Target, a YdhG-like domain-containing protein from Actinomycetes: MTLLELMRRVTGAEPRMFGTSIVGFGEYHYQYASGTEGDAPAAAFAPRKAASVVYLNDGITAHEELLGRLGPHRTGVGCLYLKDLDAVDLEVLEEIVRRSYATLTSDTYGRRAAEG

Starting design, a 91-residue minibinder: DEEIKEALRKLVYLYLNAVKNGNVEAMPEMFPIIGKYGENPAVNEVLDIFMDIFEEEDEEKKKEKARELISILKKYGLDDVAEEVKKVFLQ

Folding the sequences together gives this model.
Amino acid sequence: MTLLELMRRVTGAEPRMFGTSIVGFGEYHYQYASGTEGDAPAAAFAPRKAASVVYLNDGITAHEELLGRLGPHRTGVGCLYLKDLDAVDLEVLEEIVRRSYATLTSDTYGRRAAEG
Amino acid sequence: DEEIKEALRKLVYLYLNAVKNGNVEAMPEMFPIIGKYGENPAVNEVLDIFMDIFEEEDEEKKKEKARELISILKKYGLDDVAEEVKKVFLQ
Repeated sequence: MTLLELMRRVTGAEPRMFGTSIVGFGEYHYQYASGTEGDAPAAAFAPRKAASVVYLNDGITAHEELLGRLGPHRTGVGCLYLKDLDAVDLEVLEEIVRRSYATLTSDTYGRRAAEG
Repeated sequence: DEEIKEALRKLVYLYLNAVKNGNVEAMPEMFPIIGKYGENPAVNEVLDIFMDIFEEEDEEKKKEKARELISILKKYGLDDVAEEVKKVFLQ
């Protein structure tokens, strides 16, 4: 299974390109206390030569438990790096993406997070 | 042309905010800019270096990539933005 197939299944959306390398799915509206507001894909990945990058716009800390069961990975700000997709638990990865997508698309994102 | 320079400026400032402050809110703001301008060669080159820096774990190699980014920004007349990159990665 590829990240394309995983994300298409999880999101129910058709892929869209962002630039030349980022593949996005769905859309969510964010509105932060700072006044920053806009729309972004609710799930996305980028194939890279050295790794697959999974974007988690609801933040890494929301997924700490599942990340602990995922297998080899690195994290950056809002992104998950997977050097070897065959070495990770794809069911765990699917659940991370599912939860992230659900969180981002449930209502205007950021407003709910700031209230919590 | 001037439009591309402004896109690069916004992308670099968003990237530096994410890197320096751990600001996850900067990440979604990049997507509309990438969607509109990401096929432009200059924008694509900068985005590629952003990812190279994220992937690199060696601090000296990160600095080398940051110097490459600075050179590209200066090439496109963004010396003010290049100075901000220098402050974040080379100071």

The site consisted of target strands and adjoining loops. The binder's second helix laid Phe31 against the target's Phe18, Ile22, Ala40, Pro41, Ala44 and Tyr55, and reached target Tyr30 and Tyr32 nearby. Its third helix turned Asp48, Asp52 and Glu55 toward the target's Arg48, while binder Phe54, Glu55 and Glu57 met target Arg74.

All structures and outcomes here are model predictions, and none has been checked in the lab. Each mutant was built from the reference, meaning the best design up to that point, and compared with it.

The first mutant, p.Met51Trp, scored level with the starting design. In the third helix, methionine had rested against target Arg48 and Val53, and tryptophan extended that contact to Tyr55 and Cys79. There was evidently room for a large ring, but the added surface brought no advantage, and Met51 stayed.

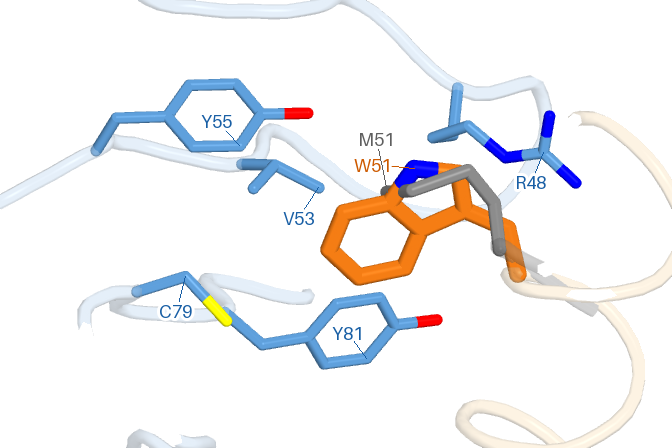
Binder p.Met51Trp near target Arg48, Val53, Tyr55 and Cys79, with the old side chain in gray, the new one in orange and target residues in blue. Here and below, any dashes link polar atoms that lie close in one sampled model; only those that persist from model to model count as bonds in the text.

The combination p.Ala18Ile + p.Pro28Asp + p.Gly38Ile + p.Asn44Ser ranked worse. The new isoleucines reached the target's Val77, Phe18 and Gly19, and Asp28 added hydrogen bonds to target Tyr28 and Tyr32 and a salt bridge to Arg112. However, the shorter Ser44 lost asparagine's hydrogen bond to target Thr20, and binder Ile34 lost its backbone bond to target Gly19. Weaker anchoring on that loop may have outweighed the additions.

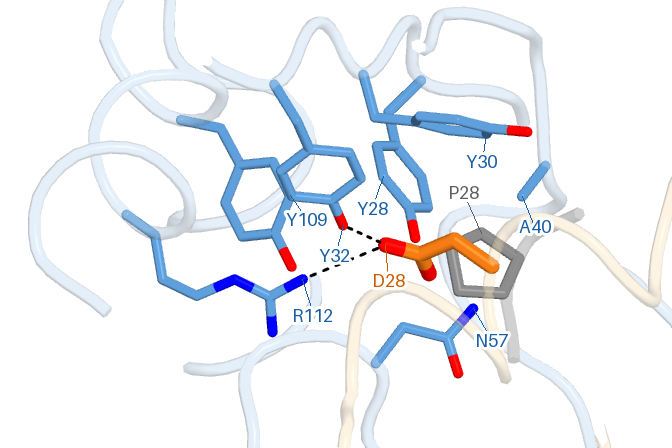
Binder p.Pro28Asp with target Tyr28, Tyr30, Tyr32 and Arg112.

With p.Phe54Gln + p.Glu55Asn, the modelled interface deteriorated. Both original residues had leaned on target Tyr81 and made backbone hydrogen bonds with Arg74. Gln54 only grazed the target, and Asn55, although it bonded to the backbone of target Thr75, had no charge to pair with Arg48. Either the lost packing or the lost salt bridge could have been responsible.

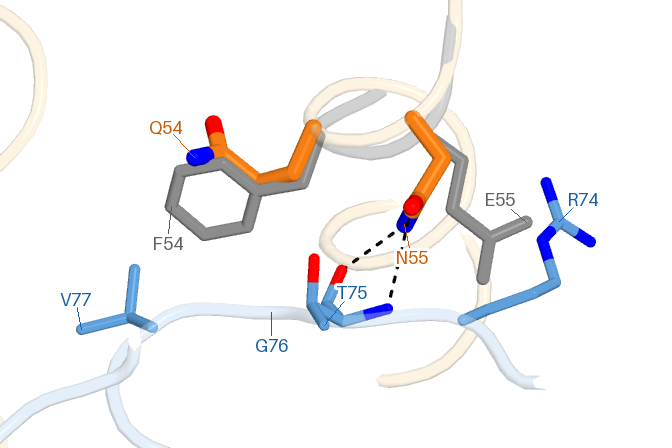
Binder p.Phe54Gln + p.Glu55Asn beside target Arg74, Thr75, Gly76 and Val77, with the old binder overlaid on the new pose.

On its own, p.Phe31Asp caused a large predicted loss. The binder could no longer be placed reliably on the target. Phenylalanine had filled a mostly nonpolar pocket, where a small carboxylate would probably give up its surrounding water and get little in return.

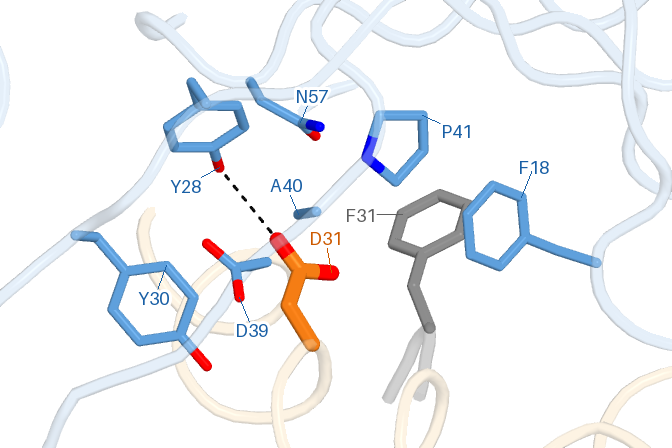
Binder p.Phe31Asp with target Phe18, Ala40, Pro41 and Asn57.

Next door, p.Pro32Met scored below the reference. Proline had only brushed target Asp39, whereas methionine reached Phe18. The binder shifted, and its Glu29 came away from target Tyr30 and Thr36, while its Met27 left target Tyr55. The new contact seems to have come at the price of the helix's original seating.

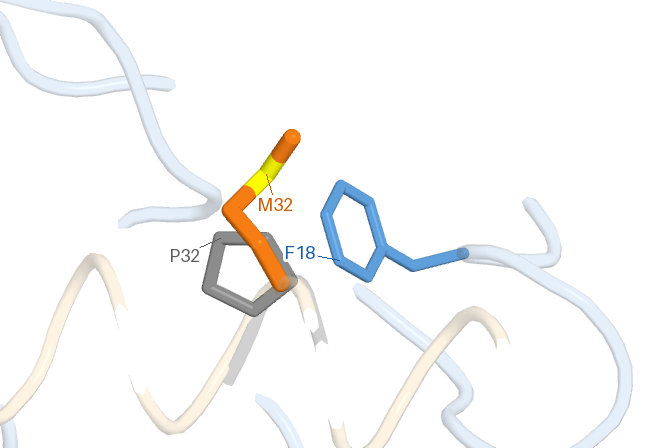
Binder p.Pro32Met beside target Phe18, with the old binder overlaid on the new pose.

The mutant p.Asn23His + p.Phe31Tyr + p.Phe54Asn + p.Glu55Asn was expected to hurt binding. His23 stayed peripheral, and Tyr31 kept most of the pocket contacts while hydrogen bonding to target Asn57. The two asparagines bonded to target Thr75 but gave up Tyr81 and the Arg48 salt bridge. The pose also moved, breaking bonds to target Gly19 and Thr20, so the loss could not be pinned on any one substitution.

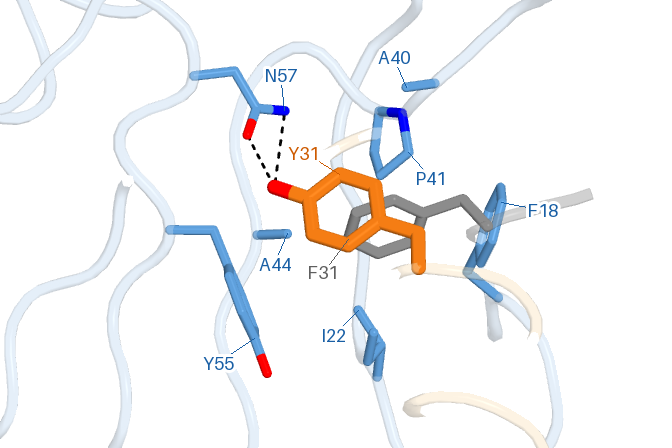
Binder p.Phe31Tyr among target Phe18, Ile22, Pro41, Tyr55 and Asn57.

The substitution p.Ile34Tyr left the ranking essentially unchanged. Tyrosine preserved the contact with target Phe18 and the backbone bond to Gly19, and it also reached Ile22. Contacts with target Tyr55 and Tyr81 lapsed elsewhere, perhaps cancelling any benefit, and Ile34 was retained.

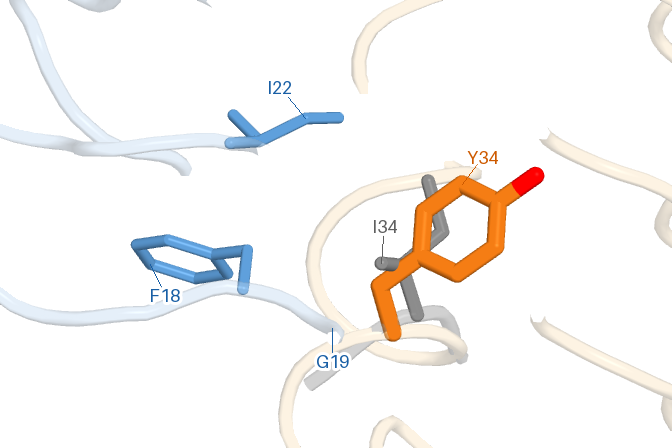
Binder p.Ile34Tyr with target Phe18, Gly19 and Ile22.

Back in the pocket, p.Phe31Ile scored about the same as the reference. The smaller side chain touched only target Ile22 and Pro41, and the binder resettled with new contacts to target Ser34, Val77 and Gly78. Set beside the aspartate result, this suggested that nonpolar character mattered more here than an aromatic ring. Phe31 remained in place.

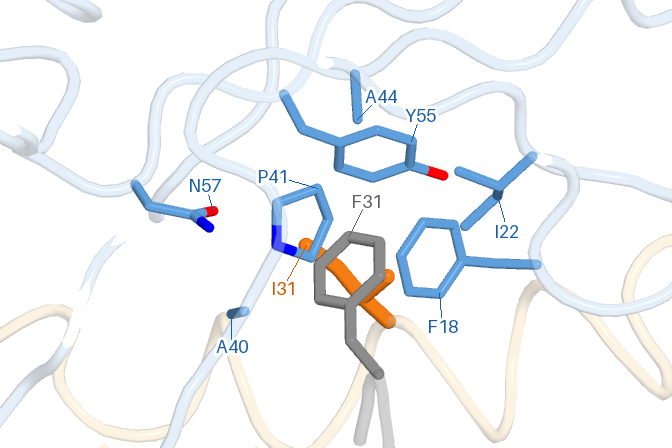
Binder p.Phe31Ile with target Phe18, Ile22, Pro41 and Tyr55.

For p.Phe31Trp + p.Glu39Asp + p.Asp48Glu + p.Glu55Asn, the ranking was far worse. No dependable binding arrangement emerged, leaving no new contacts to inspect. Tryptophan may have been too bulky for the pocket, but Asn55 also removed a charge facing target Arg48, and the substitutions could not be judged separately.

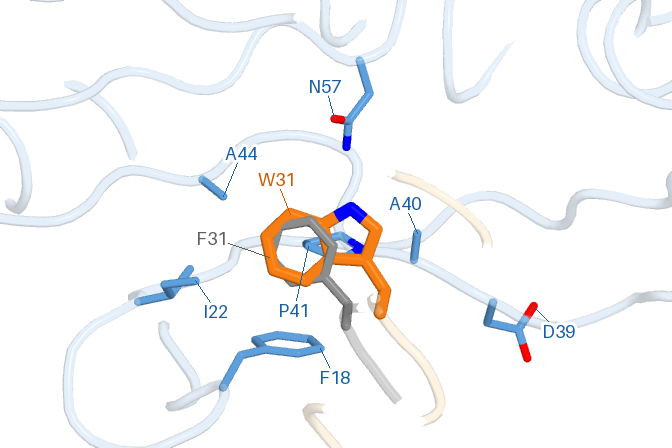
Binder p.Phe31Trp with target Phe18, Ile22, Ala40, Pro41 and Ala44.

There was no clear predicted gain or loss from p.Asp48Trp. A salt bridge with the target's Arg48 gave way to packing against that arginine and Ser21. An aromatic face can lie along an arginine, and binder Asp52 and Glu55 still supplied negative charge, which may explain the even trade. The reference was unchanged.

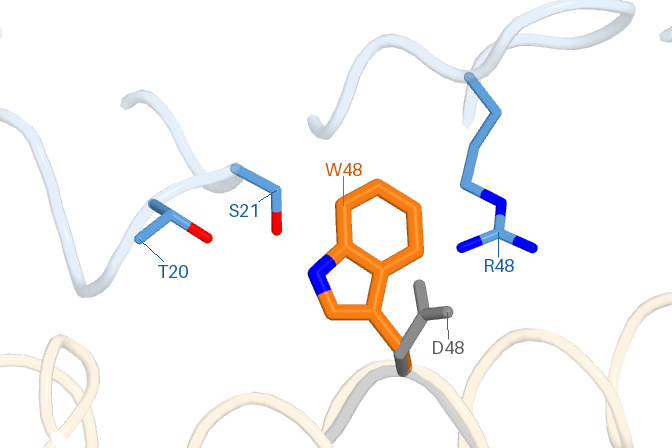
Binder p.Asp48Trp near target Thr20, Ser21 and Arg48.

The modelled interface deteriorated sharply with p.Glu25Asp + p.Phe31Glu + p.Ile34Ala + p.Gly35Ala. The binder's position became uncertain. An acid in the nonpolar pocket was the likeliest cause, given the aspartate result, though trimming Ile34 also took away bulk that had covered target Phe18.

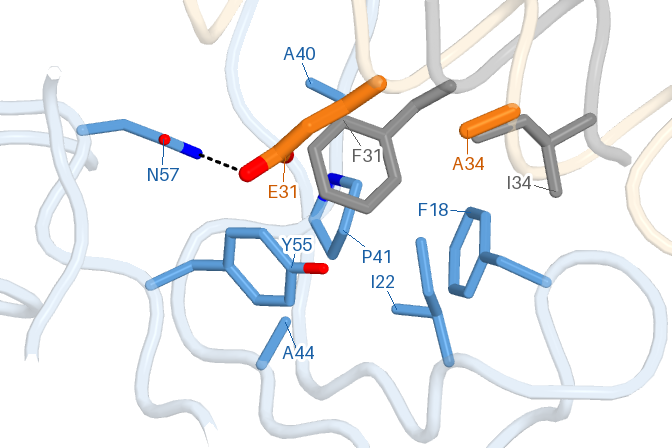
Binder p.Phe31Glu + p.Ile34Ala with target Phe18, Ile22, Pro41 and Tyr55.

The set p.Glu25Pro + p.Pro28Thr + p.Asp48Glu + p.Met51Leu ranked better and became the reference. Pro25 and Thr28 kept their predecessors' contacts with target Tyr32 and Tyr30, and Leu51 stayed against target Arg48. The longer Glu48 held the salt bridge and added a hydrogen bond to target Ser21. Binder Val24 also settled against target Asn57, Gly59 and Gly78, although the Gly19 backbone bond was lost. Proline is often comfortable at the start of a helix, so moving it earlier may have helped, but the credit belonged to the group.

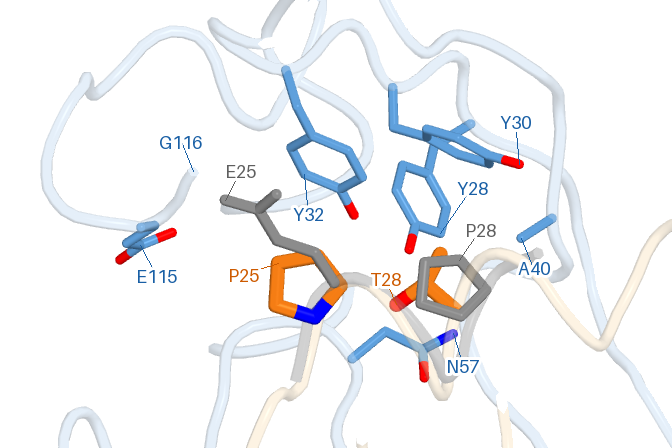
Binder p.Glu25Pro + p.Pro28Thr with target Tyr28, Tyr30, Tyr32 and Asn57.

On that background, p.Glu29Gln gave a predicted gain and was carried forward. Glutamine kept the contacts with target Tyr30 and Thr36 and added Tyr32, while binder Thr28 formed a hydrogen bond with target Asn57. Glutamate had made no salt bridge here, so a neutral amide of similar size was probably easier to tuck against the tyrosines.

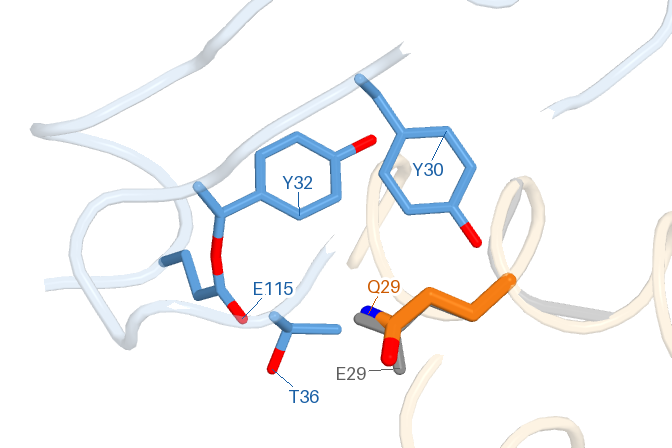
Binder p.Glu29Gln with target Tyr30, Tyr32 and Thr36.

The charge reversal p.Glu57Arg scored on a par with the reference and was not kept. In the loop after the third helix, glutamate had touched target Arg74 and paired with Lys83. Arginine lost that pairing and put a positive charge near Arg74. The contacts did not explain why this cost so little.

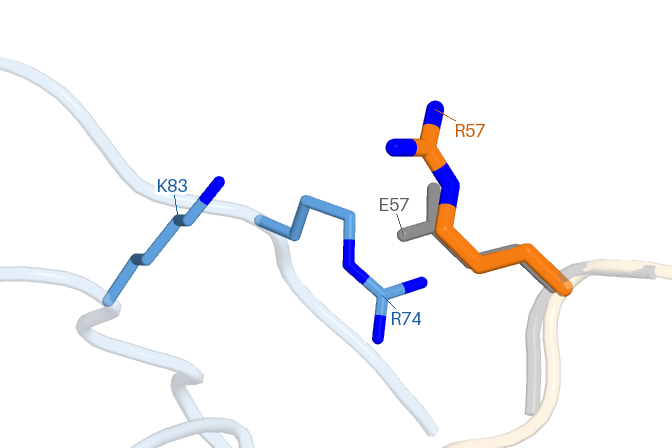
Binder p.Glu57Arg near target Arg74 and Lys83.

A predicted loss followed from p.Thr28Val + p.Ile34Leu + p.Leu47Trp + p.Glu55Met. Leu34 regained the backbone bond to target Gly19, Trp47 reached Ile22, and Met55 spread across Ala50, Ala51 and Tyr81. But Val28 could not hydrogen bond to target Asn57, Met55 could not form the Arg48 salt bridge, and binder Asn44 and Glu48 lost bonds to target Thr20. Extra nonpolar contact apparently did not repay those polar losses.

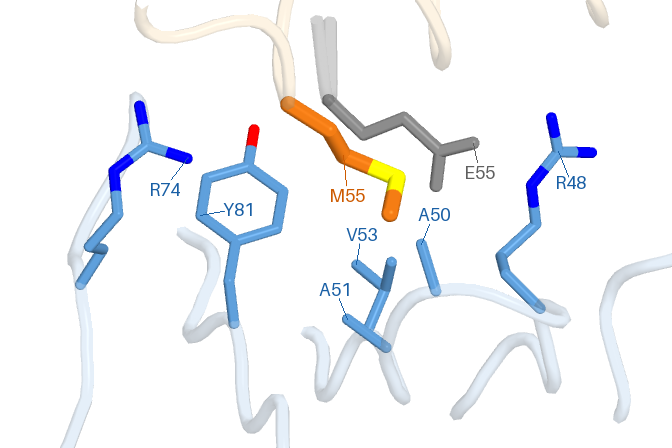
Binder p.Glu55Met with target Arg48, Ala50, Ala51, Arg74 and Tyr81.

The pair p.Asn23Ser + p.Phe54Met scored above the reference and replaced it. Ser23, like asparagine, only skimmed target Val77. Phe54 had made little contact in this reference, whereas Met54 formed a backbone hydrogen bond with target Tyr81. A flexible side chain may have let the helix end sit closer, though neither substitution was tried alone.

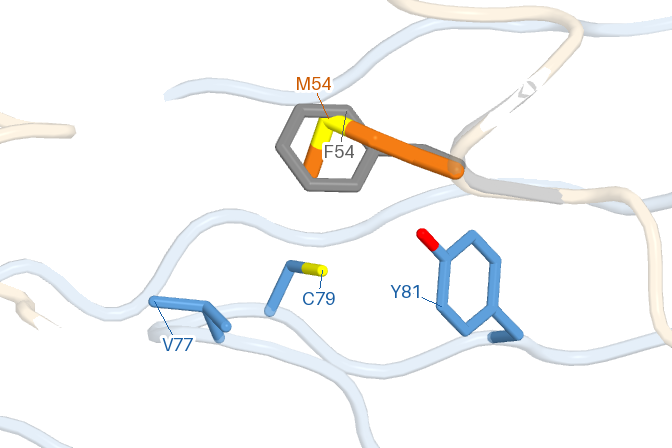
Binder p.Phe54Met with target Val77, Cys79 and Tyr81.

That last mutant was the best overall. It carried p.Asn23Ser + p.Glu25Pro + p.Pro28Thr + p.Glu29Gln + p.Asp48Glu + p.Met51Leu + p.Phe54Met, ranked far better than the start and had a confidently predicted interface.

Final design: DEEIKEALRKLVYLYLNAVKNGSVPAMTQMFPIIGKYGENPAVNEVLEIFLDIMEEEDEEKKKEKARELISILKKYGLDDVAEEVKKVFLQ

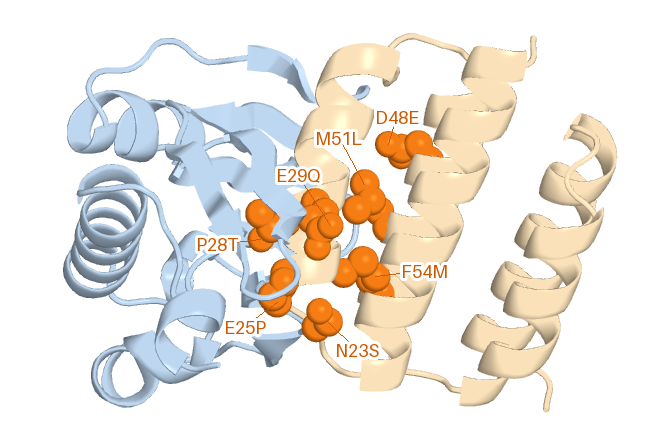
The final complex, with the target in pale blue, the binder in pale orange and side chains that differ from the start as orange spheres.

Against this target, the predictions favor a nonpolar anchor at binder position 31, either phenylalanine or isoleucine, with Ile34 or a similar hydrophobic residue covering target Phe18. They favor neutral side chains along the target's Tyr30 and Tyr32, most clearly Gln29, accompanied by Pro25 and Thr28, with binder Val24 close against the target's Gly59 and Gly78.

On the third helix, the favored pattern combines Asn44 and Glu48 bonding to the target's Thr20 and Ser21 loop, acids at 48, 52 and 55 around target Arg48, a nonpolar residue at 51, and Met54 beside target Tyr81. Binder positions 48 and 57 tolerated losing their negative charge, but every mutant that replaced Glu55 ranked worse, always in company with other substitutions. The predictions argue against an acid at 31, methionine at 32, and adding bulk at the expense of existing polar contacts.